The target is 8-oxo-dGTP pyrophosphatase MutT, a NUDIX family protein from Acidimicrobiales.

Target sequence: MTEPNWREATRGLVIDEDDRLLMVKYVFPSGDVRWGTPGGGLDPGEDHIVGLHRELHEELGLTGATIGPHVWDRRHLFPMLTGHDGQRERYFLVRVGHFDPVPAIGWEQMRAEFLHDVRWWTVDELDASPESCIPNRLTTHLRTLLTDGPPPSPIDISD

Starting nanobody, numbered sequentially along the chain: QVQLVESGGGLVQPGGSLRLSCAASGFSITKFWMYWVRQAPGKGPEWLSHMSPDGSLIKYTDSVKGRFTISRDNAKNTLYLQMNSLKPDDTAVYYCVALFEGIPEINYWGQGTQVTVSS

The two are predicted to dock like this:
């Protein structure tokens, strides 16, 4: 049985004591804008937890956080007609005290990856915002997580 | 400003070879999955090959496996497709496609280059 060749990625739901979610803003040369969660692809030999610590440090300056449970899975096949490959993301709950994020790699390097801002959002702000977020239906899934707590096994939030 | 430009197409006899190039400008391909896709007249797009941003994952559709080789040179911001043992069925417009790492909704297409395999 041939499995798709997945790009493995790791994401953090970084949430402070007031249930604000820390998000990163992508601005692409095409003019597209998207808000997403901090994280990215795994480096060779990394597991998801090691990769997440690296990404949180790079993008937010966050060190020493306890990585909580794996709460969501997201898969997407690339939109070529074959469905041969795609990306799999694991989302981890990361409870922290509120802090002012400062990317450890600096803003020049962040912009080289199309990252232009890092910002705390309340769930209500996200709900009211016309700006596009990744993943789809983020606020719905986030409200469930905050109300019900971590599920006993990761929820598939793929579209 | 964002642009992918394919080159290297042309007319070739069956059994011949061509090397396609795809030069990117206005962005760096280092964080992109890179694809070769072709479209023959009157048909839908056909995925041929792709490569992960770091080059560690490479895949080919069965009809080109063993004949085509994808490669990238991130320093030159360029993707390549070496096509050997060309057949008339390979006649198509060949497109380079870049998908942003982790957000496939962000994708860029080149204008295409014509490959014609004919006696």
């Amino acid at each position: 049985m041939t499995e798709p060749n997945w790009r493995e990625a790791t994401r953090g739901l970084v949430i402070d004591e007031d249930d604000r979610l820390l998000m990163v803003k992508y601005v692409f040369p095409s003019g597209d804008v998207r808000w997403g969660t901090p994280g990215g692809g795994l480096d060779p030999g990394e597991d998801h937890i090691v990769g997440l610590h690296r990404e949180l440090h790079e993008e937010l300056g966050l060190t020493g956080a306890t990585i909580g449970p794996h709460v969501w899975d997201r898969r997407h096949l690339f939109p070529m007609l074959t469905g041969h490959d795609g990306q799999r993301e694991r989302y981890f709950l990361v409870r922290v005290g509120h802090f002012d994020p400062v990317p450890a790699i600096g803003w020049e390097q962040m912009r080289a990856e199309f990252l232009h801002d890092v910002r705390w959002w309340t769930v209500d702000e996200l709900d009211a915002s016309p700006e596009s977020c990744i993943p789809n239906r983020l606020t719905t899934h986030l409200r469930t997580l905050l109300t019900d707590g971590p599920p006993p096994s990761p929820i598939d939030i793929s579209d | 400003q964002v642009q992918l430009v394919e080159s290297g197409g042309g007319l070739v006899q069956p059994g011949g070879s061509l090397r396609l190039s795809c030069a990117a400008s206005g962005f760096s391909i280092t964080k992109f999955w890179m694809y070769w896709v072709r479209q023959a007249p009157g048909k839908g797009p056909e995925w041929l090959s792709h490569m992960s941003p770091d080059g560690s994952l490479i895949k080919y559709t069965d009809s080109v496996k063993g004949r085509f080789t994808i490669s990238r040179d991130n320093a030159k911001n360029t993707l390549y497709l070496q096509m050997n043992s060309l057949k008339p069925d390979d006649t198509a417009v060949y497109y380079c496609v870049a998908l942003f790492e982790g957000i496939p909704e962000i994708n860029y297409w080149g204008q295409g280059t014509q490959v014609t395999v004919s006696s």

Every structure and change in binding here is computed, not measured.

Problem. Which direction does predicted affinity move with Tyr35→Phe + Gly102→Lys in the starting nanobody?

Solution. Upward. In CDR3, Gly102 only grazes the target. Lys102 forms salt bridges with the target's Glu55, Glu59 and Glu113, packs against Tyr26, and makes backbone hydrogen bonds involving Arg11 and Gly39. In CDR1, Phe35 keeps the target's Phe78 and trades Met80 for Leu81. A positive charge among three glutamates is the likeliest benefit, though the replacements are not separated. This design becomes the parent sequence, the best so far, on which the next is built.

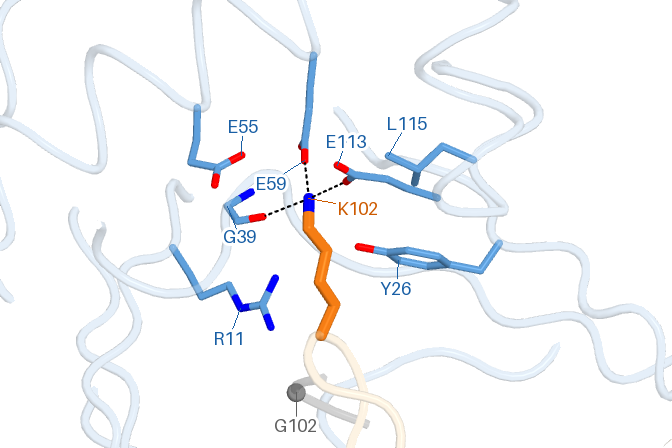
Gly102→Lys near the target's Glu55, Glu59 and Glu113, with the old side chain gray, the new one orange and target residues blue. Throughout, dashed lines are the polar contacts of just the one model drawn; the text goes by what most predictions agree on, which may be fewer bonds.

Problem. Judge the Glu105→Asp design: does predicted binding drop?

Solution. Yes, it drops. This CDR3 position keeps its salt bridge to the target's Arg74 and stays near the like-charged Asp159, but exchanges His76 for Ile134. The binder's Trp33, Leu57 and Lys59 also lose contacts. The shorter acid may hold Arg74 only by shifting the fit. Glu105 stays.

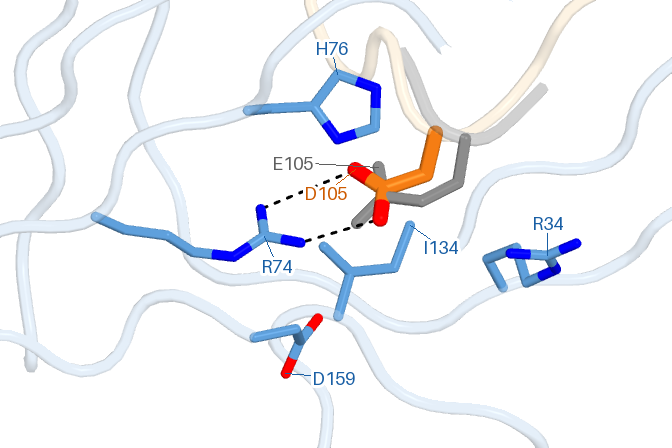
Glu105→Asp with the target's Arg74, His76, Ile134 and Asp159.

Problem. Would Glu101→Tyr + Glu105→Asp hurt the binder's modelled grip?

Solution. Yes, it would weaken it. In the parent sequence, CDR3's Glu101 pairs with the target's Arg7 and makes a backbone hydrogen bond with Gln87. Tyrosine cannot supply that charge, but no reliable pose emerges, and Asp105 is already unfavorable alone, so tyrosine's share is unclear. Neither replacement is kept.

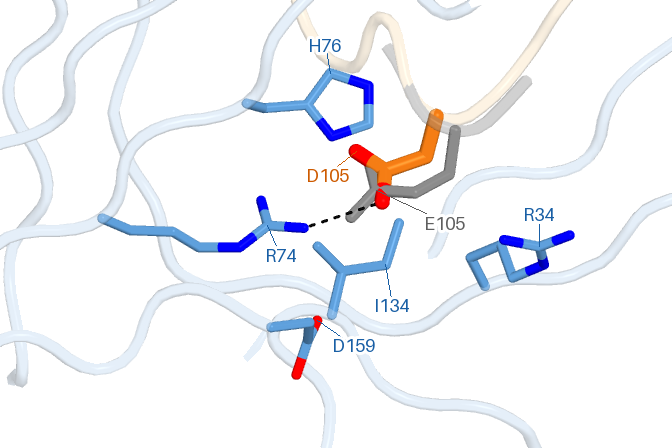
Glu105→Asp with the target's Arg74 and His76.

Problem. What would you expect from Gly26→Val + Phe100→Arg?

Solution. Expect much weaker binding. CDR1's Gly26 merely brushes the target's Pro29, while CDR3's Phe100 nestles against its Tyr26, Phe28 and Phe114. Arginine may suit that aromatic cluster poorly, and valine may strain the CDR1 backbone. With no trustworthy placement of the binder, neither idea can be checked. The parent sequence stands.

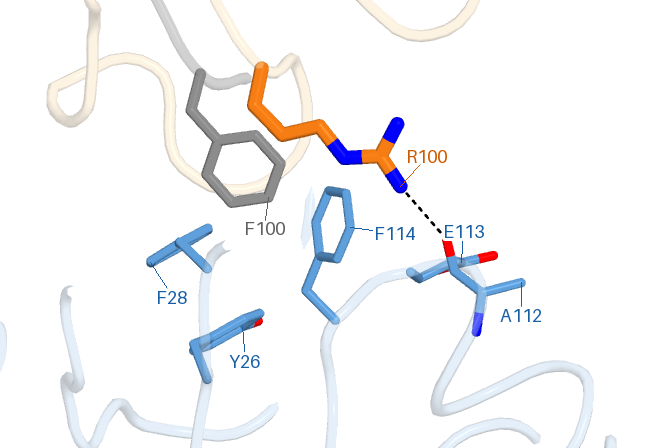
Phe100→Arg with the target's Tyr26, Phe28 and Phe114.

Problem. Would Lys31→Gln + Ile103→Val tighten or loosen the predicted grip?

Solution. Tighten it. CDR1 gives up Lys31's salt bridge to the target's Glu113, but Gln31 hydrogen-bonds to the Ala112 backbone and rests against Phe114. In CDR3, Val103 retains the target's Tyr26 and Ile134 and adds Phe28, perhaps because a smaller side chain seats better. Either replacement could be responsible, and both enter the parent sequence.

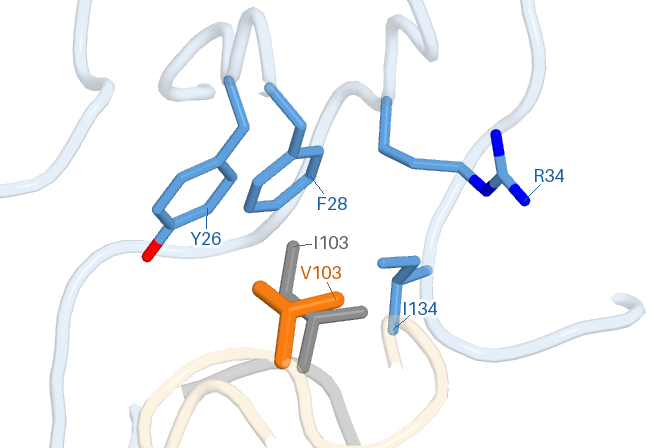
Ile103→Val with the target's Tyr26, Phe28 and Ile134.

Problem. Which direction does computed affinity move with Pro104→Glu?

Solution. Sharply downward. CDR3's Pro104 lies against the target's His76, Phe78 and Gln87, whereas glutamate hardly reaches the first two and loses the third. Proline probably provides both a compact packing surface and a fixed bend in the loop. It stays.

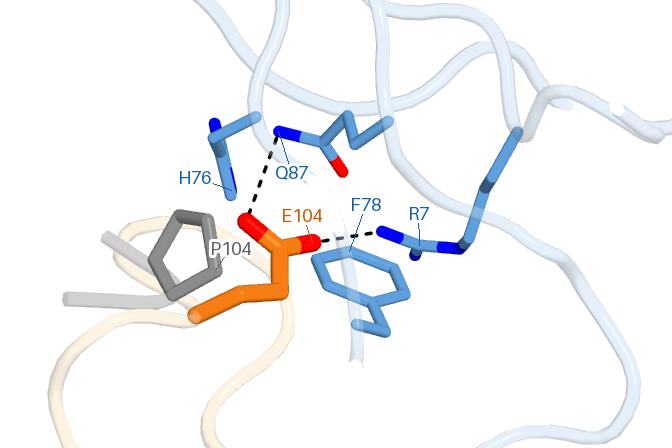
Pro104→Glu with the target's His76, Phe78 and Gln87.

Problem. Judge the Leu99→Thr + Tyr108→Lys design: does predicted binding drop?

Solution. Yes, steeply. In the parent's CDR3, Leu99 packs against the target's Phe78, and Tyr108 both touches and hydrogen-bonds to Ser30. Losing nonpolar surface at either position could be costly, but the new pose is too uncertain to explain the result. Both replacements are discarded.

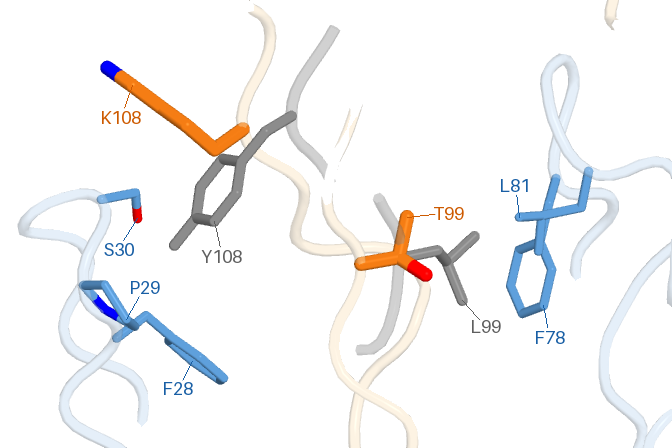
Leu99→Thr + Tyr108→Lys with the target's Ser30 and Phe78.

Problem. Would Lys102→Thr + Ile106→Leu hurt the modelled grip?

Solution. Yes, it would weaken it greatly. Thr102 keeps the backbone hydrogen bond with the target's Arg11 but loses the glutamate salt bridges and the packing on Tyr26 and Gly40. Leu106, also in CDR3, meets the target's Phe28 and Asp32 as isoleucine does. The binder shifts, and its Trp109 leaves the target's Met80. The lost charge is the probable cause, though it is not isolated. The parent sequence is unchanged.

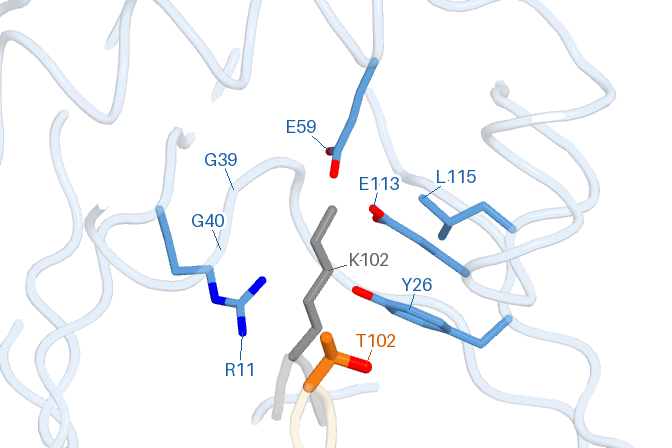
Lys102→Thr with the target's Arg11, Glu59 and Glu113.

Problem. What would you expect from Pro53→Arg?

Solution. Expect stronger binding, probably. CDR2's Pro53 has no consistent partner, while the long, positive arginine forms a salt bridge with the target's Glu113. The binder's Phe32 also gains contact with the target's Pro29. The added charge pair plausibly explains the gain, and Arg53 joins the parent sequence.

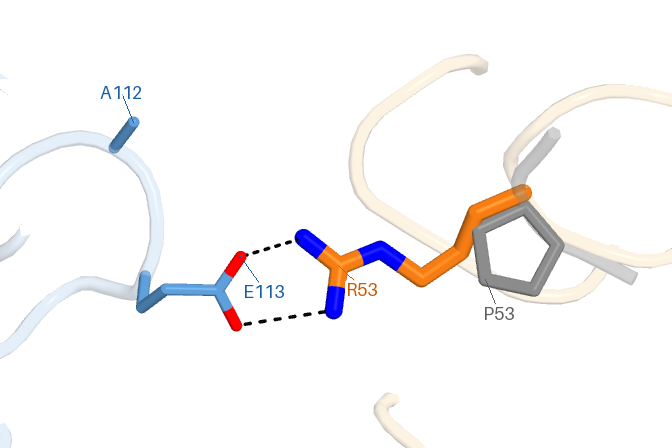
Pro53→Arg with the target's Ala112 and Glu113.

Problem. Would Val97→Met tighten or loosen the predicted grip?

Solution. Neither, likely. At the base of CDR3, valine skims the target's Met80, and methionine skims Leu81 instead. The extra length appears to buy no real packing, so Val97 remains.

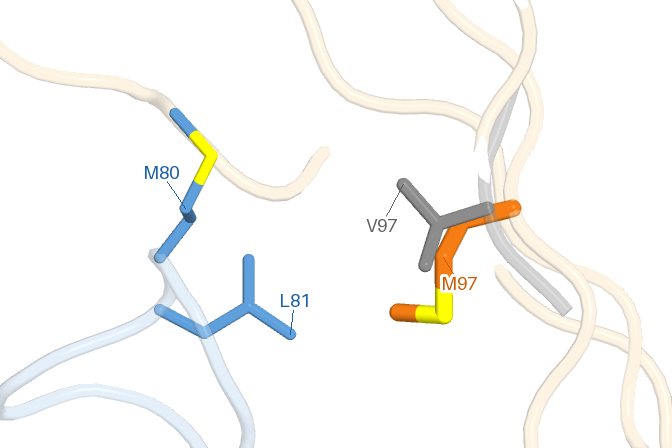
Val97→Met with the target's Met80 and Leu81.

Problem. Which direction does predicted affinity move with Phe100→Leu + Tyr108→Phe?

Solution. Far downward. Leu100 keeps the target's Phe28 and Phe114 but loses Tyr26. Phe108, lacking a hydroxyl, cannot hydrogen-bond to the target's Ser30 and makes only faint contact. The binder's Val103 and Ile106 each lose a partner too. Both the ring and the hydroxyl may matter, and the parent sequence keeps them.

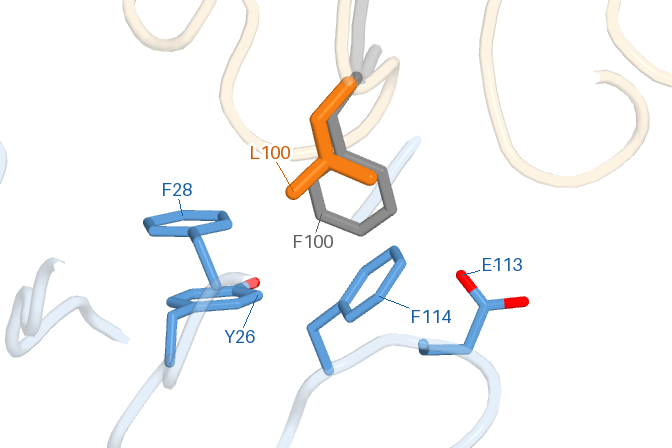
Phe100→Leu with the target's Tyr26, Phe28 and Phe114.

Problem. Judge the Lys59→Asp design: does computed binding drop?

Solution. No, it holds about steady. CDR2's Lys59 only grazes the target's Asn5 and Asp85, and aspartate has no lasting contact. Tolerating a charge reversal suggests that this position contributes little. Lys59 is retained.

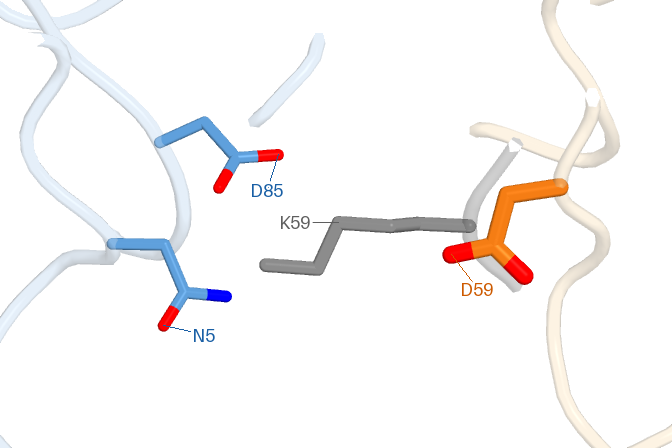
Lys59→Asp with the target's Asn5 and Asp85.

Problem. Would Arg53→Ile hurt the modelled grip?

Solution. Yes, it would weaken it. Isoleucine loses the salt bridge to the target's Glu113 and, like the original proline, finds no steady partner. This supports the inference that position 53 helps through charge and reach. Arg53 stays.

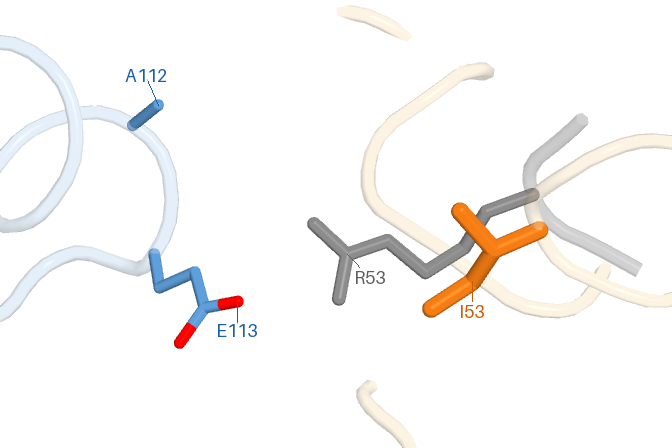
Arg53→Ile with the target's Ala112 and Glu113.

Problem. What would you expect from Leu99→Ile + Pro104→His?

Solution. Expect weaker binding, likely. Ile99 still meets the target's Phe78. His104 packs against His76 and Phe78 and adds a hydrogen bond to His76, but loses Gln87. The binder's Lys102 also parts from the target's Glu113. Removing proline may again disturb the loop, although isoleucine could contribute. Neither is adopted.

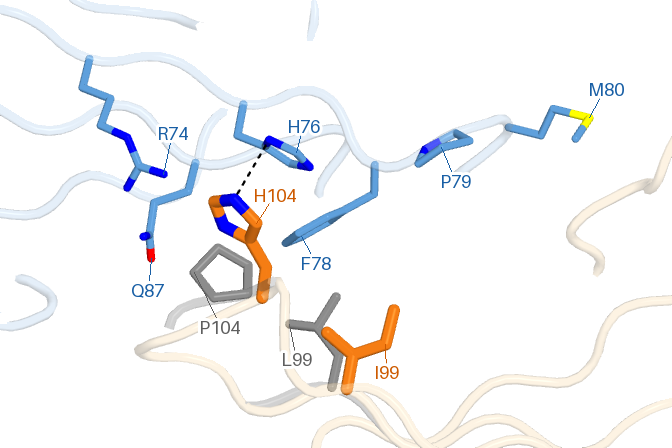
Leu99→Ile + Pro104→His with the target's His76, Phe78 and Gln87.

Problem. Would Arg53→Tyr + Leu99→Tyr tighten or loosen the predicted grip?

Solution. Loosen it considerably. Tyr53 forfeits the salt bridge to the target's Glu113 without a substitute, and Tyr99 moves from Phe78 to Leu81. The binder's Gln31 also loses its hydrogen bond. The missing charge probably accounts for part of the decline, and a poor fit of the bulkier residue at 99 may add to it. The parent sequence stands.

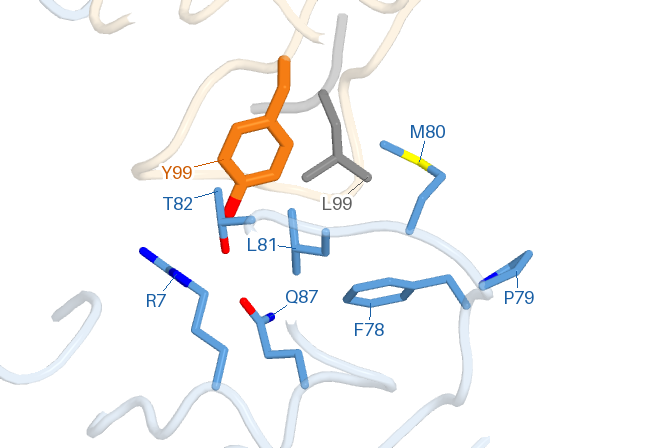
Leu99→Tyr with the target's Phe78 and Leu81.

Problem. Which direction does computed affinity move with Ile106→Trp + Tyr108→Phe?

Solution. Downward. Trp106 keeps the target's Phe28 and Asp32 and adds hydrogen bonds to Ser30 and Asp32, but Phe108 loses steady contact. Elsewhere, the binder's Gln31 loses its bond to the target's Ala112, and Lys102 its bridge to Glu59. The local gains apparently fail to cover these losses, and the pair is dropped.

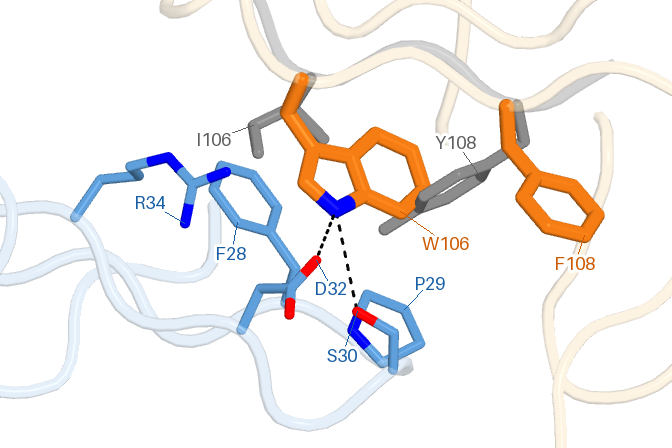
Ile106→Trp + Tyr108→Phe with the target's Phe28, Ser30 and Asp32.

The best design carries Lys31→Gln + Tyr35→Phe + Pro53→Arg + Gly102→Lys + Ile103→Val. It is predicted to bind far better than the starting nanobody, with moderate confidence in the modelled interface.

Final sequence: QVQLVESGGGLVQPGGSLRLSCAASGFSITQFWMFWVRQAPGKGPEWLSHMSRDGSLIKYTDSVKGRFTISRDNAKNTLYLQMNSLKPDDTAVYYCVALFEKVPEINYWGQGTQVTVSS

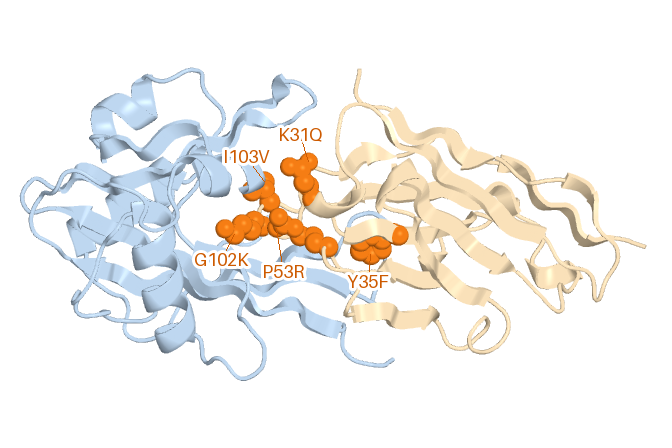
The whole final complex, with the target pale blue, the binder pale orange and side chains that differ from the start as orange spheres.

The predictions favor long, positive side chains facing the target's acidic residues: Lys102 toward Glu55, Glu59 and Glu113, and Arg53 toward Glu113. Across from the target's Arg74, they prefer glutamate to aspartate at 105.

They also favor close nonpolar packing, with Phe100 and Val103 against the target's Tyr26 and Phe28, and Leu99, Pro104 and Phe35 around its Phe78. Gln31 and Tyr108 supply hydrogen bonds to the target's Ala112 and Ser30. Apart from Pro104, these preferences come from paired replacements and are less certain. Binder positions 59 and 97 appear tolerant of the changes tried.

They argue against removing the charge at 53 or 102, replacing Pro104, or giving up the ring at 100 or the hydroxyl at 108. A new hydrogen bond is also a poor bargain when established contacts are lost along with it.